The target is a bacterial DUF6922 domain-containing protein, possibly just one domain of it.

Target sequence: MKSKIPENIAPCFWSYNIEDIDLKKDKEMVITRILNYGSPERIKWLYSVYAEDDVKDVVLNPGRGKWFKKVLNFWETMLKIEIPKSKKEKAIFRLDPF

Starting nanobody, numbered sequentially along the chain: QVQLVETGGGLVQAGGSLRLSCAASGNTSNILEMGWYRQAPGKQRELVAAITTDVLTRYADSVQGRFTISRDNAKNAVYLQMNSLTPEDTAVYFCNALKVKGGRLPDSEYYWGQGTQVTVSS

The predicted pose of the binder on its target:
Amino acid sequence: MKSKIPENIAPCFWSYNIEDIDLKKDKEMVITRILNYGSPERIKWLYSVYAEDDVKDVVLNPGRGKWFKKVLNFWETMLKIEIPKSKKEKAIFRLDPF
Amino acid sequence: QVQLVETGGGLVQAGGSLRLSCAASGNTSNILEMGWYRQAPGKQRELVAAITTDVLTRYADSVQGRFTISRDNAKNAVYLQMNSLTPEDTAVYFCNALKVKGGRLPDSEYYWGQGTQVTVSS
């Protein structure tokens, strides 16, 4: 099922055709993008769409090369979870400037 | 560019309660997280409680169930209700805020208040 992505959220998906994003099918990608490129309004929207357990699951199994290190550390702390070190290292952008 | 002012600290007997308040002023757009840290003499500053927007809260294990963080996003203010206080809670309590810049979380900056003393006598 496709959902309409609000205008203030759309910039987080610059490499995608917005009309093709399915919030159920693309849950992992959507959560990953919003947590990395979020603002207060974007984070609030994310939690209006997904349960906290969905968010935790994505952060505990972070996509390879999809994350800023600073961001993973922040969410690990705030969600009170511990990502296995090897998964965390593989998840960091190779050229993370932060 | 963000100023934080804490109020509500003071002296209280063990078993008592205090409520800390912190208000942000200045350029307060895009404050994602507000929180409370504390530092006792000779110890490192530690997280007490944090609230991300109004959807996610985190507490240190030592305060879980006794302290409650809340936030008024319209006023950019954060509060800490501290119940069942013990002498181990004695510390300087600092408010902080995380401001997101450039539309992305890794481009963010923490701002800190001056701190307010909480002293719990036995």

All structures and binding outcomes here are computed predictions, with no affinity measurements behind them.

Does D54S give the nanobody better affinity than the baseline, the best design so far?

Prediction: No, poorer affinity. Asp54 in CDR2 forms a salt bridge with the target's Lys44. Neutral serine cannot keep that charge pairing, which may be why the mutant has no reliable placement on the target.

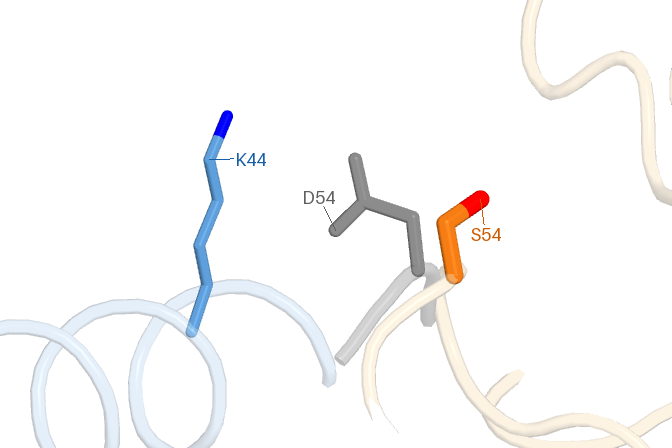
D54S beside Lys44, with the old side chain gray, the new one orange and the target blue. Throughout, dashed lines are the polar contacts of just the one model drawn; the text counts only contacts that most of the models share.

Is binding increased, decreased or unchanged by L32M?

Prediction: Decreased. Leu32 in CDR1 rests against the target's Pro40, Ile43 and Phe74. Methionine keeps Pro40 and Ile43 but trades Phe74 for Ser39, and the binder's Asp54 loses its salt bridge. Branched leucine seems to suit this nonpolar patch better than a flexible chain.

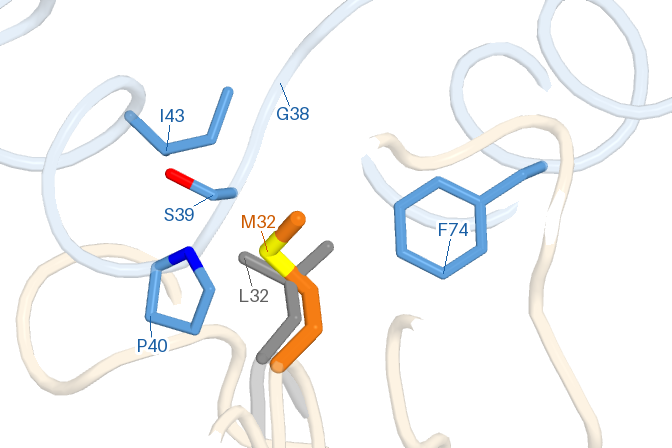
L32M with the target's Ser39, Pro40, Ile43 and Phe74.

Does the L56S, G103E, R104Y mutant bind more or less avidly than the baseline?

Prediction: Far less avidly. In the baseline, Leu56 in CDR2 lies against the target's Trp75, Met78 and Leu79. In CDR3, the Gly103 backbone hydrogen-bonds to the target's Arg42, and Arg104 leans on its Tyr37 and Phe98. The mutant has no dependable pose. Losing leucine's hydrophobic contact is a plausible cause, but the changes cannot be separated.

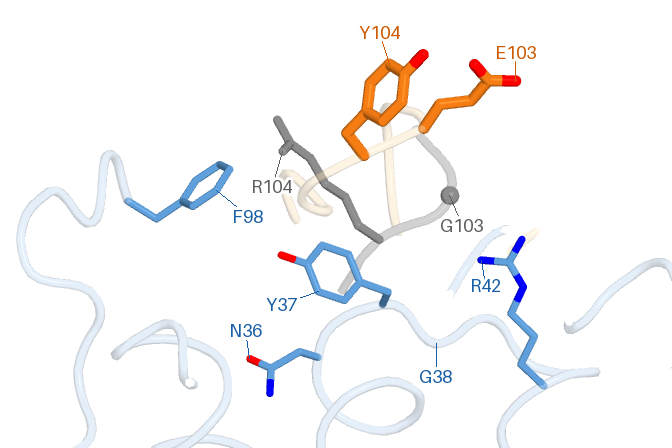
G103E and R104Y laid onto the baseline pose, near the target's Tyr37, Arg42 and Phe98.

Would the R104G mutant bind better or worse than the baseline?

Prediction: Better. The binder gives up arginine's contacts with the target's Tyr37 and Phe98, and Gly104 only grazes Asn36, Tyr37 and Gly38. The binder's Gly103 also loses its hydrogen bond. These losses do not explain the gain, though glycine may let CDR3 bend more comfortably. R104G joins the baseline.

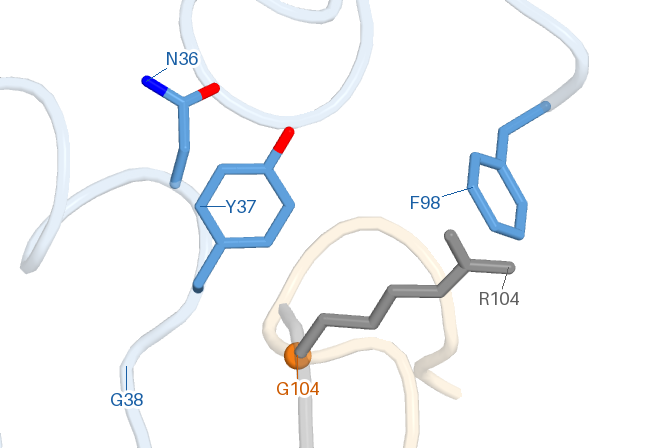
R104G with the target's Asn36, Tyr37, Gly38 and Phe98.

Does binding go down after P106D?

Prediction: Yes, it goes down sharply. Pro106 in CDR3 nestles against the target's Phe68, Val71 and Phe98, while its backbone hydrogen-bonds to Lys70. Aspartate probably both loosens the loop and puts a charge among nonpolar groups, and the mutant finds no convincing fit.

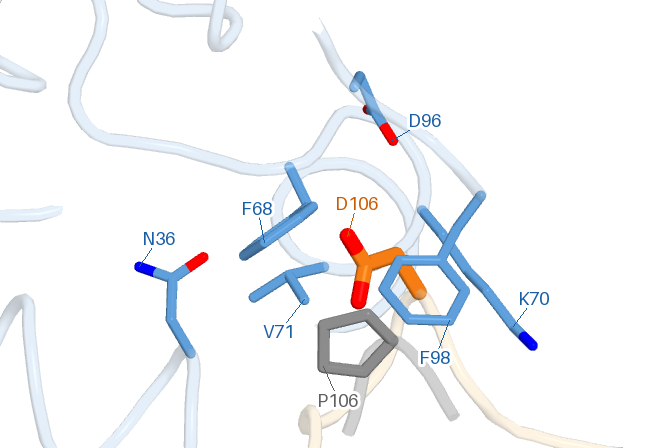
P106D laid onto the baseline pose, near the target's Phe68, Lys70, Val71 and Phe98.

Is D107S likely to hurt the interaction?

Prediction: Yes, it likely hurts a great deal. Asp107 in CDR3 touches the target's Phe98, and with serine the complex cannot be modelled with confidence. That contact hardly explains so large an effect; the aspartate may help shape the loop.

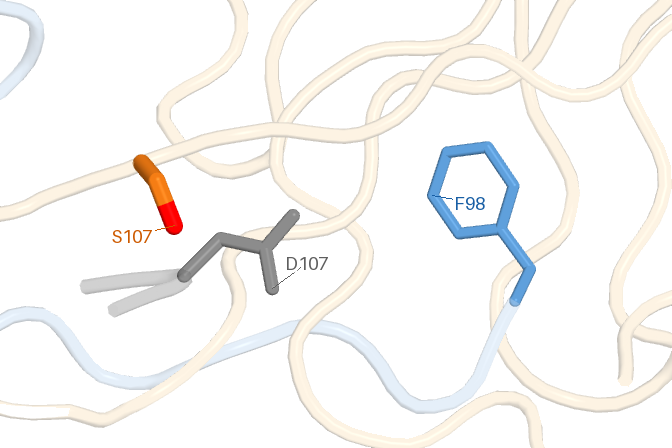
D107S beside the target's Phe98.

Do T52F, T53I and Y59R together give better affinity than the baseline has?

Prediction: No, much poorer affinity. In CDR2, Phe52 presses against the target's Ile43, Phe74, Trp75 and Met78, which threonine only brushed. Ile53 keeps threonine's contacts with Pro40, Ile43 and Lys44, while Arg59 loses tyrosine's faint touch on Lys80.

Elsewhere, the binder's Leu56 gains the target's Tyr47, but Glu33 loses Phe74, Ala50 loses Met78, and the Asp54 salt bridge breaks. The bulky ring may push its neighbors away, although no change is tested alone.

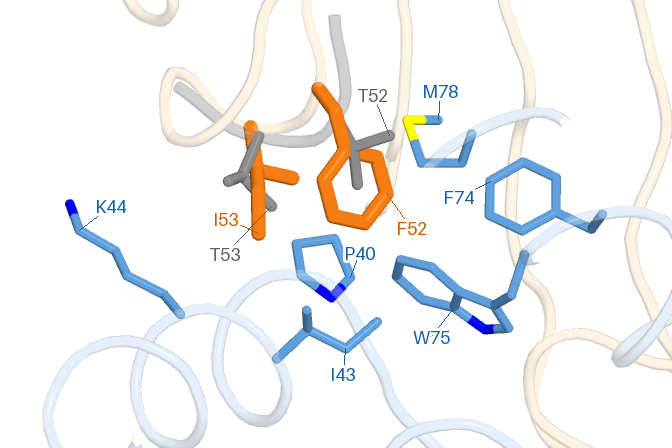
T52F and T53I with the target's Pro40, Ile43, Lys44, Phe74, Trp75 and Met78.

Is binding increased, decreased or unchanged by N30Y, V100L and P106F together?

Prediction: Greatly decreased. In the baseline, Asn30 in CDR1 meets the target's Pro40, Val100 in CDR3 skims its Gly38, and Pro106 sits against its Phe68, Val71 and Phe98. With larger side chains at all three positions, no trustworthy pose emerges. Losing proline is a suspect, given P106D, but the other changes may contribute.

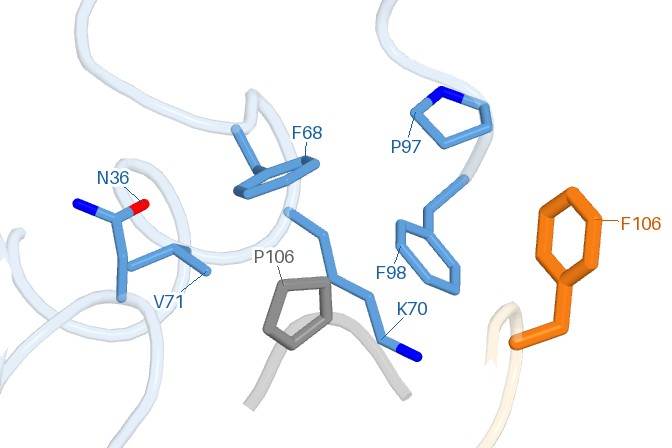
P106F laid onto the baseline pose, near the target's Phe68, Lys70, Val71 and Phe98.

Does the L105T mutant bind more or less avidly than the baseline?

Prediction: Far less avidly. Leu105 in CDR3 fits against the target's Val71, Phe74 and Trp75 and makes a backbone-to-backbone hydrogen bond with Asn36. Shorter, more polar threonine probably cannot fill this hydrophobic site, and the mutant's placement becomes uncertain.

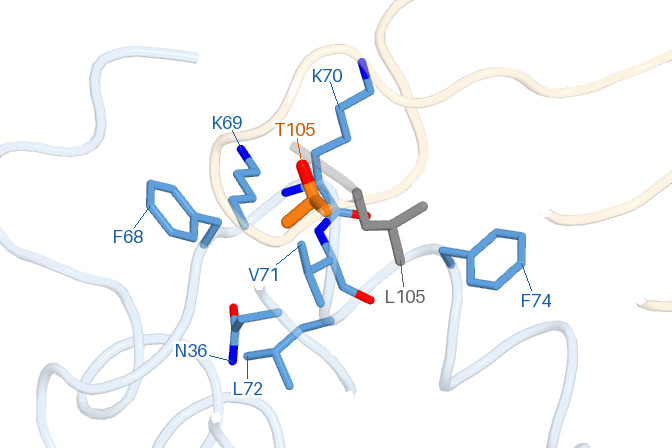
L105T laid onto the baseline pose, near the target's Asn36, Val71 and Phe74.

Would the D107T mutant bind better or worse than the baseline?

Prediction: Much worse. Like serine, threonine in place of the aspartate touching the target's Phe98 leaves no reliable pose. Both lack the carboxylate, suggesting that its charge or shape matters in a way the contacts do not reveal.

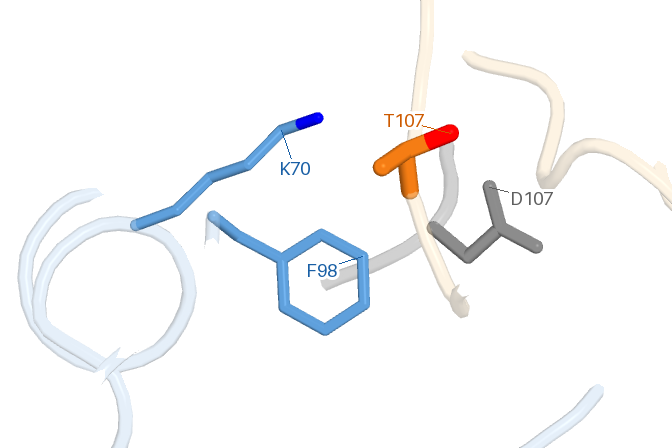
D107T laid onto the baseline pose, near the target's Lys70 and Phe98.

Does binding go down after T52G, L56D and R58Q together?

Prediction: Yes, it goes down steeply. In the baseline's CDR2, Thr52 lightly touches the target's Ile43, Phe74, Trp75 and Met78, and Leu56 contacts its Glu52, Trp75, Met78 and Leu79. The binder's Arg58 hydrogen-bonds to the Thr77 backbone and lies along Met78 and Lys80. The mutant has no credible fit, perhaps because the changes jointly strip nonpolar surface and put an acid near the target's Glu52.

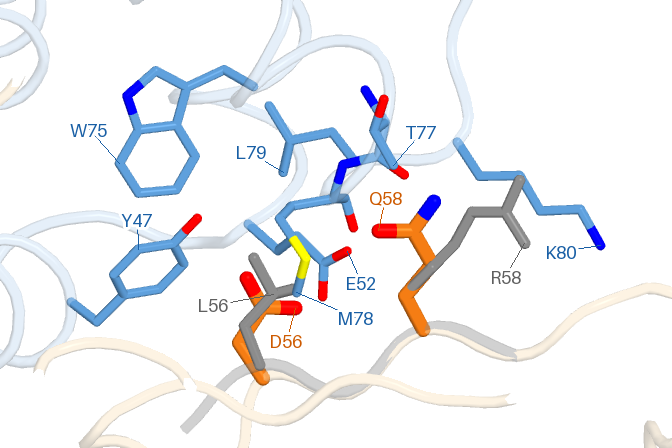
L56D and R58Q laid onto the baseline pose, near the target's Glu52, Trp75, Thr77, Met78 and Lys80.

Is I31T likely to hurt the interaction?

Prediction: Yes, it likely hurts. Position 31 in CDR1 only grazes the target's Pro40 with either side chain, so the contacts do not account for the loss. A hydrophobic residue here may support the loop itself.

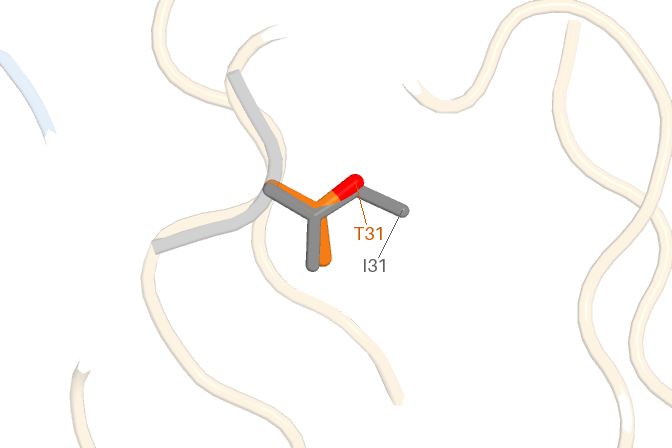
I31T, with no target residue close enough to be drawn.

Does L56E give better affinity than the baseline has?

Prediction: No, much poorer affinity. Glutamate brings a negative charge to where leucine meets the target's Trp75, Met78 and Leu79, close to its acidic Glu52, and no dependable pose remains. This single change fits the earlier mutants carrying serine or aspartate: position 56 appears to need a hydrophobic side chain.

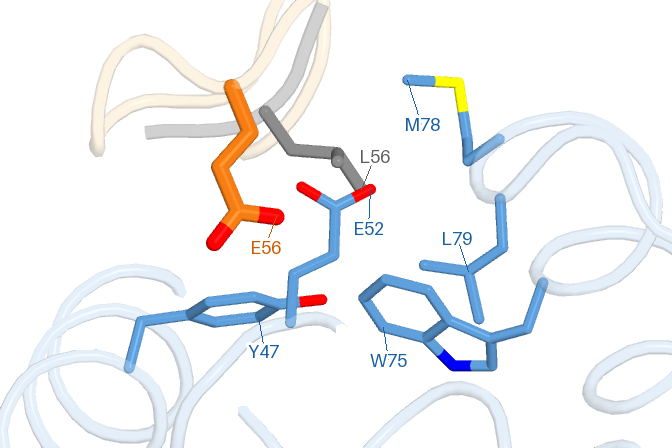
L56E laid onto the baseline pose, near the target's Glu52, Trp75, Met78 and Leu79.

Is binding increased, decreased or unchanged by N30E?

Prediction: Increased. Glu30 rests on the target's Pro40, as asparagine did. The binder's Leu105 switches its backbone hydrogen bond from the target's Asn36 to Gly38, and Asp54 loses its salt bridge with Lys44, so that pairing seems dispensable here. The contacts give no clear reason for the gain, though extra negative charge may suit the nearby lysine. N30E joins the baseline.

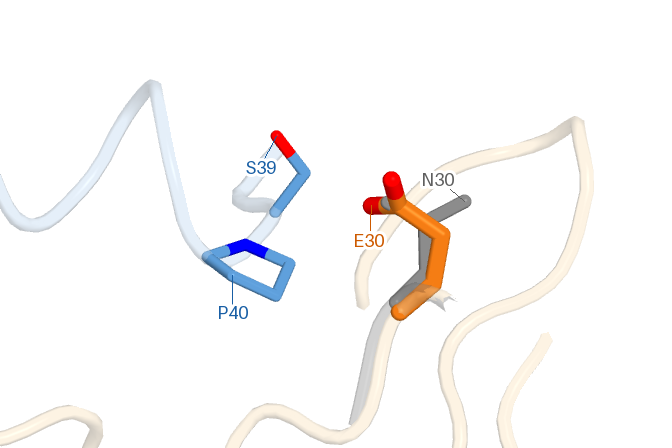
N30E with the target's Ser39 and Pro40.

Does the S29V, I31F, T52I mutant bind more or less avidly than the baseline?

Prediction: More avidly. Ile52 settles against the target's Phe74, Trp75 and Met78, which threonine scarcely reached. In CDR1, position 29 still makes no lasting contact, and position 31 still only skims the target's Pro40.

The binder's Glu30 gains a salt bridge with Lys44, its Tyr59 backbone gains a hydrogen bond to Lys80, and its Pro106 reaches Asn36, while Leu56 loses Trp75. Isoleucine may fill the hydrophobic patch without crowding it, but the credit belongs to the set. All three changes join the baseline.

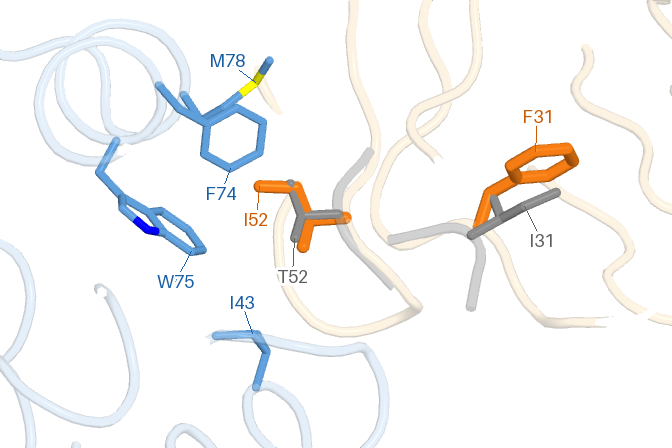
T52I and I31F, with the target's Ile43, Phe74, Trp75 and Met78.

Would the R58V mutant bind better or worse than the baseline?

Prediction: Neither; about the same. Valine keeps arginine's contacts with the target's Met78 and Lys80. It loses the hydrogen bond to the Thr77 backbone but also removes a positive charge beside Lys80, and these effects may cancel. The baseline keeps Arg58.

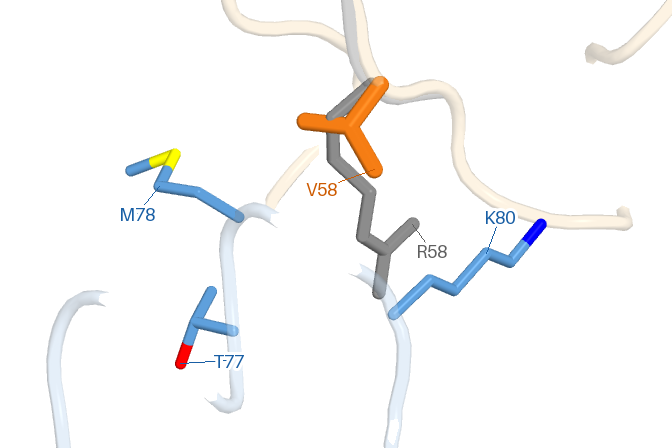
R58V with the target's Thr77, Met78 and Lys80.

The best design carries S29V, N30E, I31F, T52I and R104G. It has a confidently modelled interface and is predicted to bind far better than the starting nanobody.

Final sequence: QVQLVETGGGLVQAGGSLRLSCAASGNTVEFLEMGWYRQAPGKQRELVAAIITDVLTRYADSVQGRFTISRDNAKNAVYLQMNSLTPEDTAVYFCNALKVKGGGLPDSEYYWGQGTQVTVSS

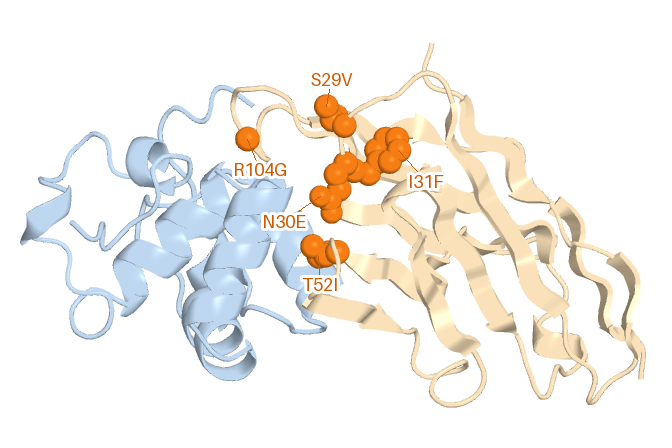
The final complex, with the target pale blue, the binder pale orange and the changed side chains as orange spheres.

What does this target want from a binder?

The predictions favor well-fitted nonpolar side chains over the target's helical surface. The binder's Leu32 covers Pro40 and Ile43, its Ile52 and Leu56 cover the patch from Phe74 to Leu79, and its Leu105 and Pro106 cover the area around Phe68, Val71 and Phe74. They also favor acids facing the target's lysines, with Glu30 at Lys44 and framework Asp61 at Lys80, along with glycine at binder position 104, aspartate at 107 and a hydrophobic residue at 31. Position 58 accepts arginine or valine.

The predictions argue against polar or charged replacements for the binder's Leu56, Leu105 and Pro106, methionine at 32, serine at 54, and serine or threonine at 107. Phenylalanine at 52 or 106 also looks unfavorable, though each appears only alongside other changes.